Interviewer: The target is a DUF721 domain-containing protein from Sagittula, possibly a single domain of it, and the binder is a nanobody.

Target: MDVSAATTMPDLRPSRLARQVRQDLWRALKSVKGFSPVVQIDFTAEGLTVTAGGRVEGRVPHGLESRIQEVLDDPARRLRWANCARRDR

Starting design: QVQLVESGGGLVQPGGSLRLSCAASGFSLLLFYTYWVRQAPGKGPEWLSHMSPSGFTIKYTDSVKGRFTISRDNAKNTLYLQMNSLKPDDTAVYYCVAGDKPSGSLKYWGQGTQVTVSS

Predicted starting complex, target first:
């Protein structure tokens, strides 16, 4: 990855979570030339670690990591992700 | 049902320490920004500290910086405020808040816990 940020999430279905996060990164960063989102999920004792970011064409724009972190930390998005990826459905 | 319940307040002498706890139920704290806010008698609310959902961004107001520490235990779904070097001016009701980023409007508040710093 040329740029990345990370967050934590509860214990959720990883493949569904990764799909949700990737889609929202793509939508939020569609103005970034050649941005190719990548999401990695790792298990922890308390839930999941989400590492999200991607590749960009040319130089990494100033502030791109912060923009990715803002997507990962947005409570409205996080609620939707958790609802979609919850294990009991 | 979303609920935040603060505890750990009390009477303490100047220079003393307290640790406040905020237990969340009905939702996971790590989905939200979390805050500590206090309100002294006859004054408006004062935002003291917040933590981003990732835990990587932590901010403090100048009056508590270096003395207070926000932390979160994700396994216990509990937010903490460690308060050291307490002063009489720290006397207030302390509230736990969860919600949107600081510029957002959605906030859930606890009932508060009283902290009194007096000789």

Numbering each chain sequentially, how does the binder sit?

Designer: In CDR1, Leu30 and Leu31 lie against the target's Met9 and Pro10 and make backbone hydrogen bonds to its Arg78, while Phe32 and Tyr33 cover its Pro75. In CDR2, Pro53 and Ser54 meet the target's Asp73, and Phe56 rests on its Ala6. The framework approaches the target's Glu46. All structures and outcomes here are model predictions, so experiments might show something different.

Interviewer: What does D100G do? Asp100, in the binder's CDR3, only grazes the target's Pro75.

Designer: The mutant scores below the starting design, with no reliable pose. So faint a contact hardly explains that; glycine may loosen the loop.

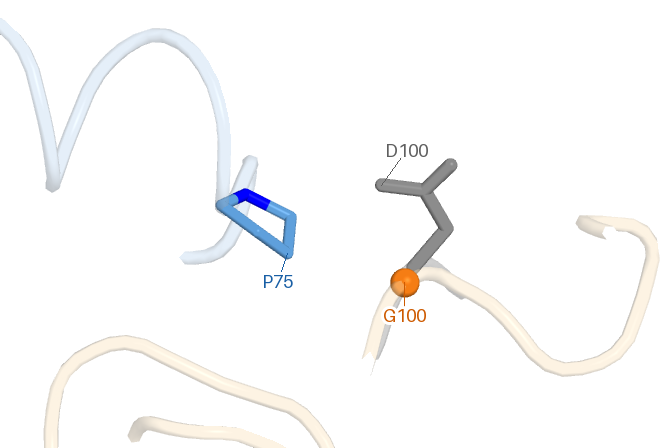
D100G beside the target's Pro75, with the old side chain gray, the new one orange and target residues blue. Dashes in these pictures mark polar contacts in a single prediction; the text goes by what most predictions agree on, which may be fewer bonds.

Interviewer: And F32M, replacing a ring that lies on the target's Pro75?

Designer: It is strongly disfavored by the calculation, and the binder cannot be placed with confidence. Aromatic faces pack well against proline, and flexible methionine probably makes a poor substitute.

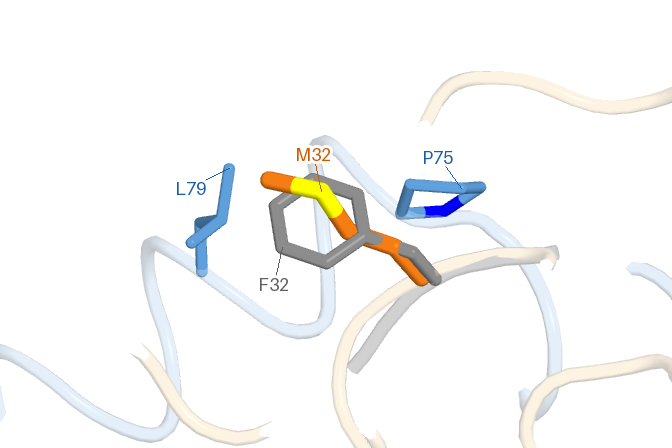
F32M with the target's Pro75 and Leu79.

Interviewer: G99F changes a CDR3 glycine that just brushes the target's Pro75.

Designer: That mutant is predicted to bind much more weakly, and its pose is uncertain. There may be no room for a ring, or the loop may need glycine's backbone freedom.

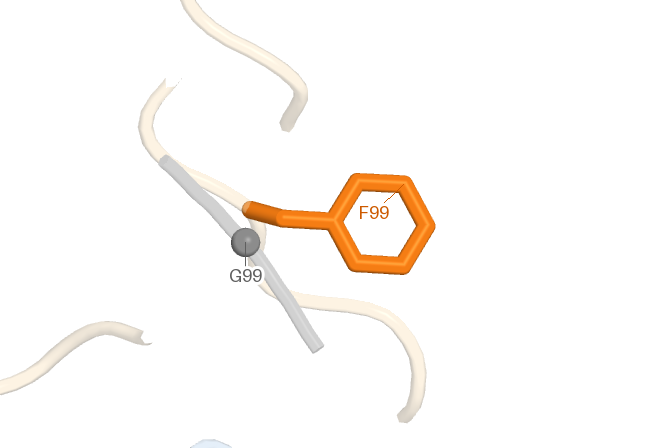
G99F, with no target residue near enough to draw.

Interviewer: What about L30R+L31D+S52H? Both leucines contact the target's Met9, Pro10 and Arg78, and Ser52 skims its Asp73.

Designer: Together they score far below the start, without a dependable pose. Putting charges against a largely nonpolar patch is a likely cost, though no single edit can be blamed.

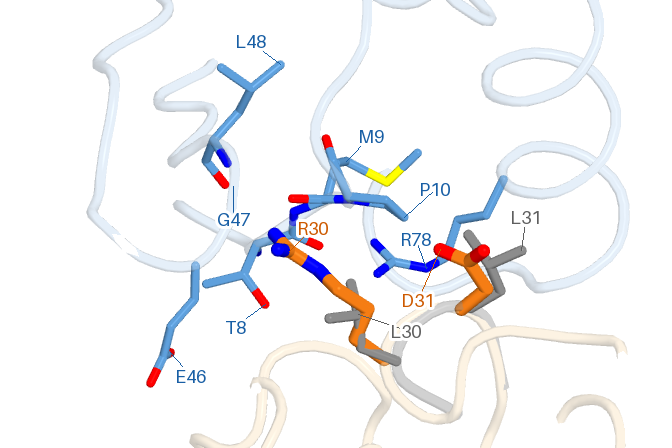
L30R and L31D overlaid on the earlier pose, near the target's Met9, Pro10 and Arg78.

Interviewer: Take L31F alone. Leu31 nestles among the target's Met9, Pro10, Arg78 and Ala82.

Designer: The calculation disfavors it heavily and settles on no clear pose. Phenylalanine is still hydrophobic, so I suspect its broad, rigid ring is the obstacle.

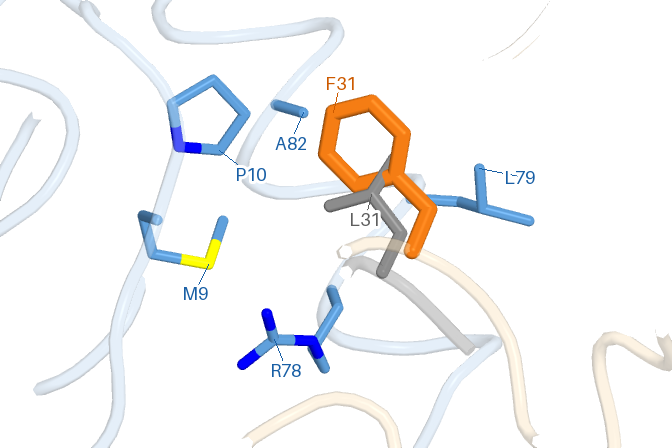
L31F among the target's Met9, Pro10, Arg78, Leu79 and Ala82.

Interviewer: And L31M, in that same spot?

Designer: It is predicted to bind more tightly and becomes the best design so far. Met31 keeps the packing on the target's Met9, Pro10 and Arg78 and reaches Leu79, although the Ala82 contact and the backbone bond drop away. A slim, flexible chain seems to follow this surface better.

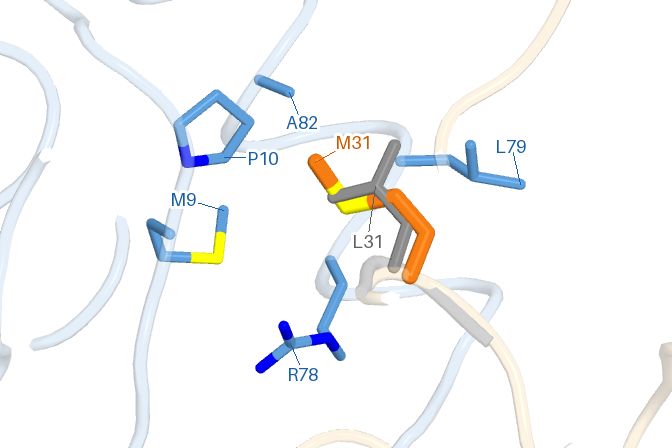
L31M among the target's Met9, Pro10, Arg78, Leu79 and Ala82.

Interviewer: With Met31 in place, Phe56 has only a glancing contact with the target's Gln69. What does F56S do?

Designer: It scores about level, so the edit is not kept. Ser56 packs against the target's Gln69, Ser54 hydrogen-bonds to that same residue, and Leu30 reaches the target's Thr8. These gains may simply offset losing the ring.

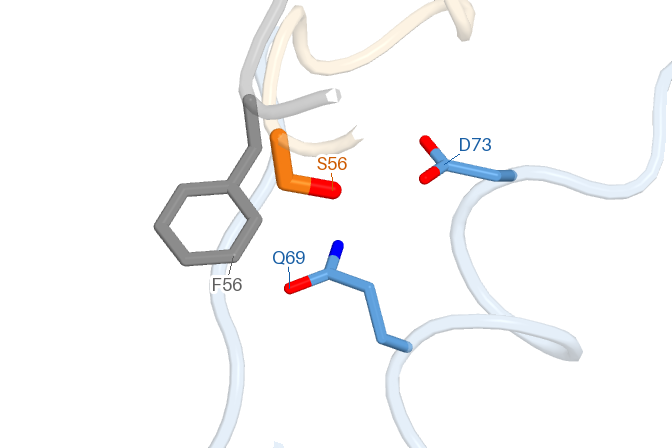
F56S with the target's Gln69 and Asp73.

Interviewer: M31V changes the side chain lying across the target's Met9, Pro10, Arg78 and Leu79.

Designer: It falls far below the best design so far, with no trustworthy pose. Valine, short and branched near the backbone, probably cannot reach as leucine and methionine do.

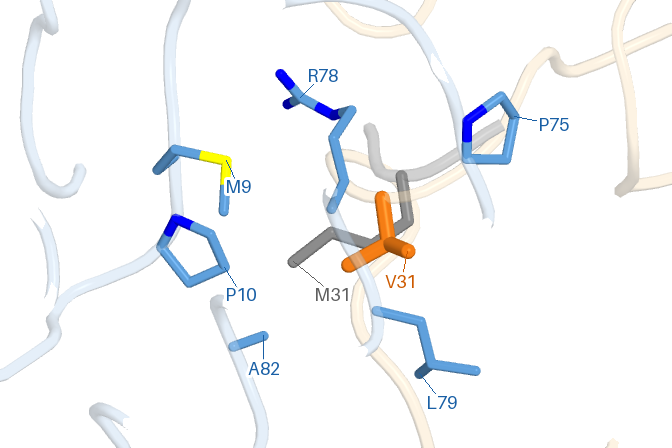
M31V with the target's Met9, Pro10, Arg78 and Leu79 among the residues drawn.

Interviewer: What about F56S+K101P+L106N? Phe56 grazes the target's Gln69, and CDR3's Lys101 and Leu106 have no stable target contact.

Designer: The calculation favors this mutant, and all three edits carry forward. Pro101 packs on the target's Pro75, while Asn106 makes no lasting contact. Ser56 rests on the target's Gln69 and hydrogen-bonds to its Asp73. Ser54 bonds to that Gln69, Leu30 meets the target's Thr8, and Met31 gains a backbone bond to its Arg78. Since F56S alone is neutral, proline's packing and stiffness may be helping, but its share is not isolated.

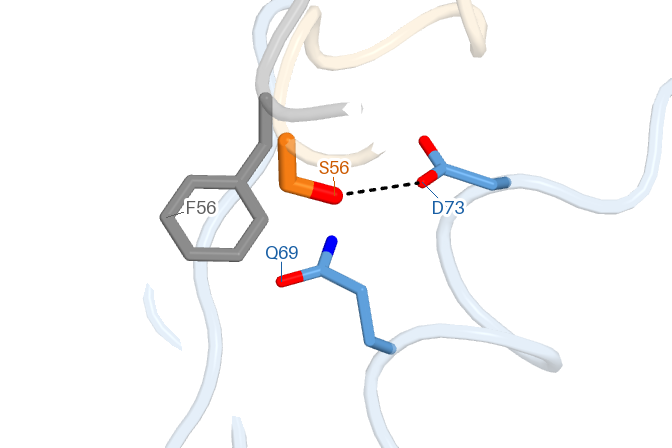
The F56S edit of this mutant, with the target's Gln69 and Asp73.

Interviewer: Now S54H. Ser54 touches the target's Thr7 and hydrogen-bonds to its Gln69 and Asp73.

Designer: Predicted binding is much weaker, and no convincing pose emerges. Histidine can form hydrogen bonds too, but probably cannot fit where the small hydroxyl does.

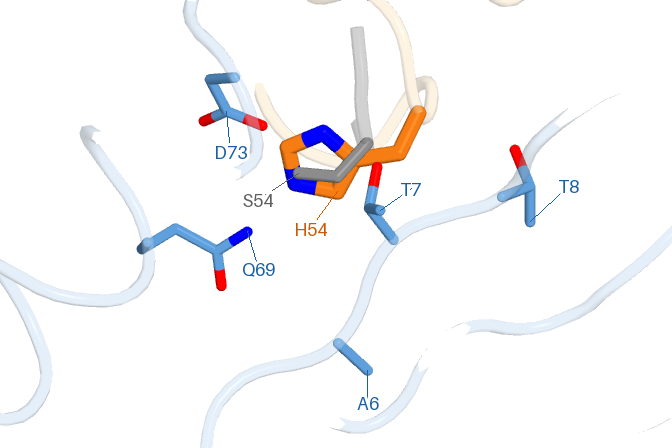
S54H with the target's Ala6, Thr7, Thr8, Gln69 and Asp73.

Interviewer: And S56R, where serine contacts the target's Gln69 and Asp73?

Designer: That scores far below the best design so far. Arg56 goes to the target's Ala6, packing there and bonding to its backbone, and Met31 loses its bond to the target's Arg78. The long chain forms no salt bridge with the nearby aspartate and may shift the binder.

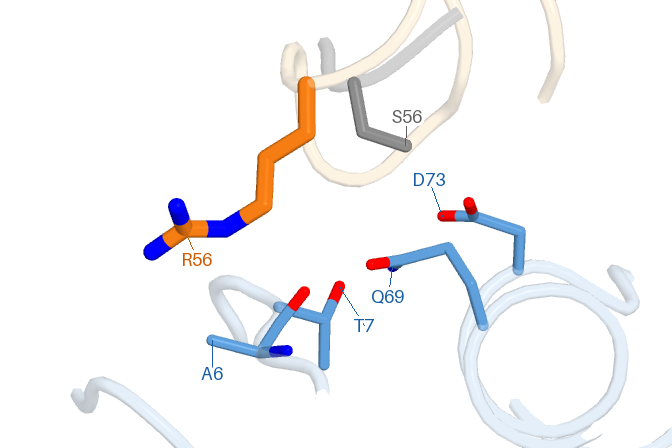
S56R with the target's Ala6, Thr7, Gln69 and Asp73.

Interviewer: Y33S+S54G+S56G changes the tyrosine on the target's Pro75 and both serines bonded to its Asp73.

Designer: The combination is sharply disfavored, leaving the placement uncertain. It removes ring packing and the serine hydroxyls at once, so their costs cannot be separated.

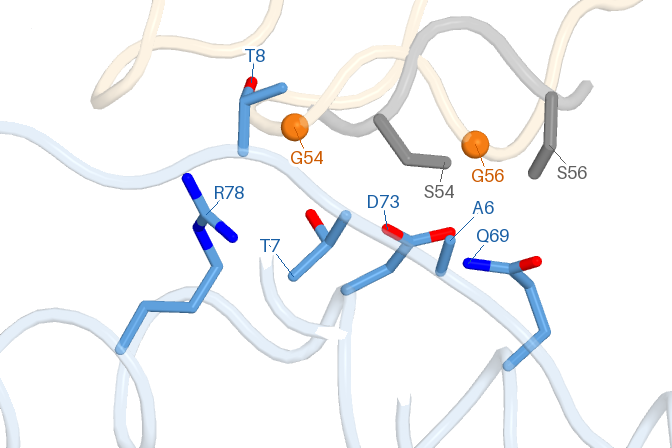
S54G and S56G, with the target's Thr7, Gln69 and Asp73 among the residues drawn.

Interviewer: What does Y33L do alone, at that Pro75 contact?

Designer: It is predicted to bind far more weakly and has no reliable pose. Hydrophobic character alone apparently cannot replace tyrosine.

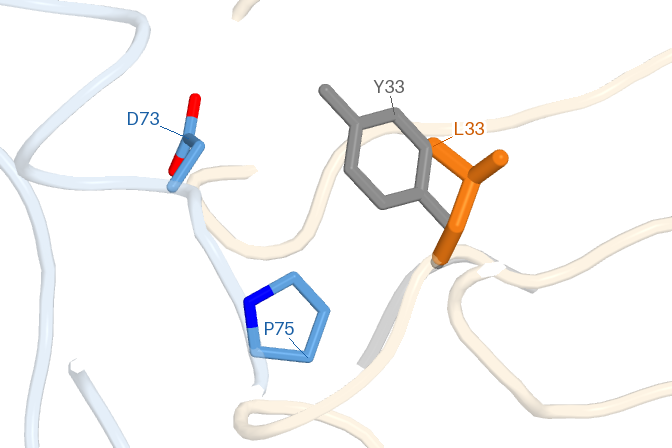
Y33L overlaid on the earlier pose, with the target's Asp73 and Pro75.

Interviewer: And Y33N, a polar residue in the same place?

Designer: The mutant lands far below the best design so far. Asn33 scarcely reaches the target's Pro75, and the binder's Pro101 loses its contact there too. Taken with leucine, this suggests the broad aromatic face matters.

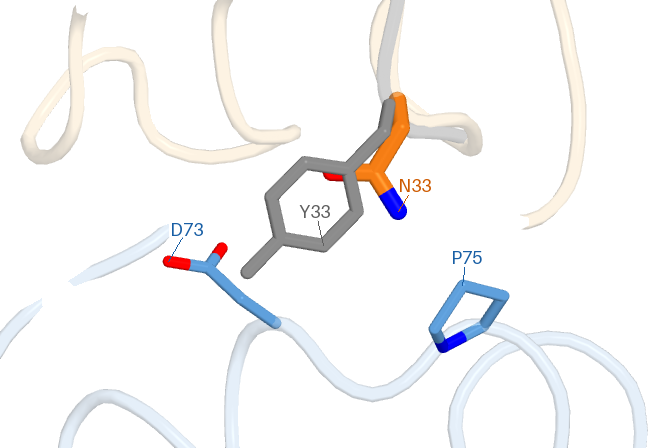
Y33N with the target's Asp73 and Pro75.

Interviewer: S28L changes a CDR1 serine with no steady hold on the target.

Designer: It scores above the best design so far and takes its place. Leu28 packs on the target's Pro10, which Leu30 gives up, and the framework's Ala75 regains contact with the target's Glu46. The leucine plausibly extends the nonpolar cover over this patch.

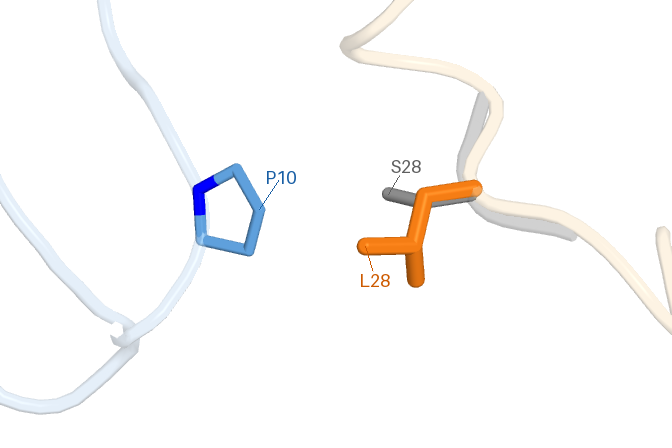
S28L with the target's Pro10.

Interviewer: Then L30S? Leu30 now lies on the target's Thr8 and Met9, with a backbone bond to its Arg78.

Designer: The calculation strongly disfavors it. Ser30 holds no stable contact, and Met31's backbone bond goes too, along with Ser54's packing on the target's Thr7 and Ala75's on its Glu46. The leucine probably seats the loop for its neighbors.

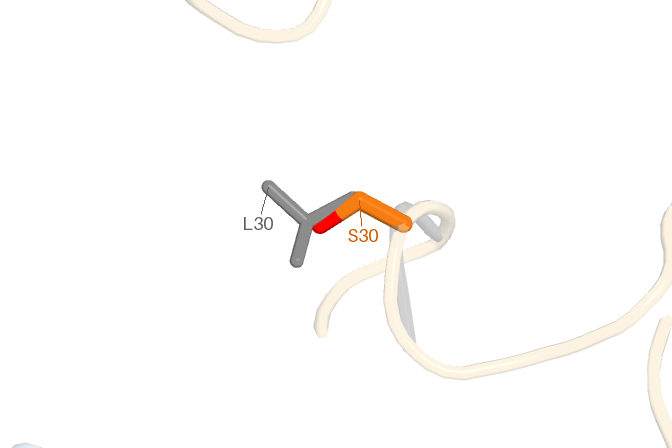
L30S with the earlier binder overlaid on the new pose and no target residue near enough to draw.

Interviewer: What about M31W+S52H+S54N? Met31 spans the target's Met9, Pro10, Arg78 and Leu79, Ser52 skims its Asp73, and Ser54 bonds to its Gln69 and Asp73.

Designer: Much weaker binding is predicted, with no clear pose. Each edit adds bulk, so crowding is plausible, but I cannot single one out.

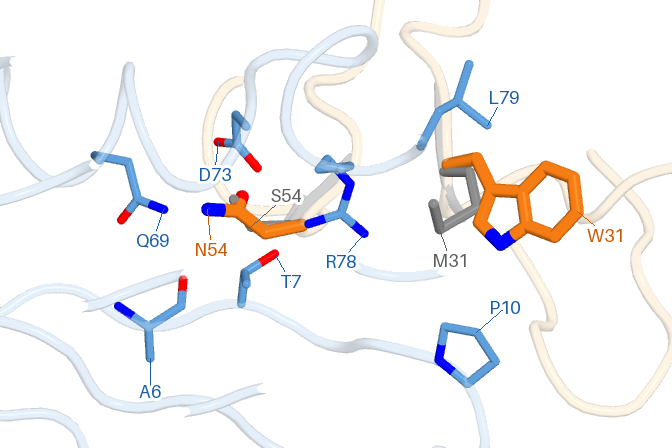
M31W and S54N overlaid on the earlier pose, with the target's Pro10, Gln69, Asp73 and Arg78 among the residues drawn.

Interviewer: Which design is best overall?

Designer: The one carrying S28L+L31M+F56S+K101P+L106N. It scores far above the start, with a confidently predicted interface.

Final design: QVQLVESGGGLVQPGGSLRLSCAASGFLLLMFYTYWVRQAPGKGPEWLSHMSPSGSTIKYTDSVKGRFTISRDNAKNTLYLQMNSLKPDDTAVYYCVAGDPPSGSNKYWGQGTQVTVSS

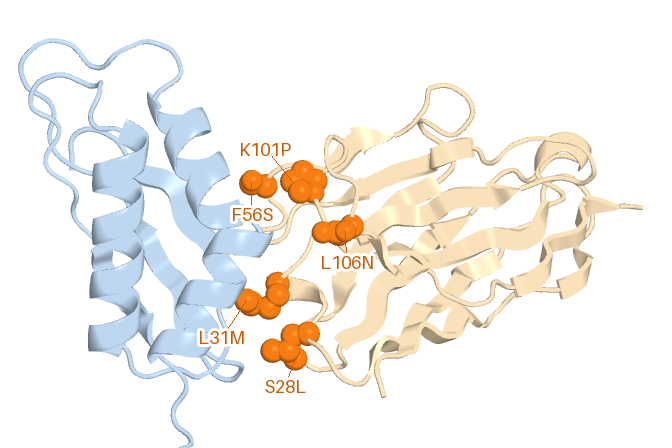
The final complex, with the target pale blue, the binder pale orange and side chains that differ from the start as orange spheres.

Interviewer: So what does this target want from a binder?

Designer: The predictions favor nonpolar, aliphatic side chains over the target's Thr8, Met9 and Pro10: leucines at binder positions 28 and 30, and methionine at 31 reaching the target's Leu79. Backbone bonds from 30 and 31 hold the target's Arg78.

On the target's helical face they favor rings, with the binder's Phe32 finishing against Leu79 and its Tyr33 and Pro101 against Pro75. By the target's Gln69 and Asp73, they favor a small hydrogen-bonding serine at 54 next to Pro53, with serine also acceptable at 56.

They disfavor phenylalanine or valine at 31, serine at 30, losing the aromatic at 32 or 33, histidine at 54, arginine at 56, and, in CDR3, a ring at 99 or glycine at 100.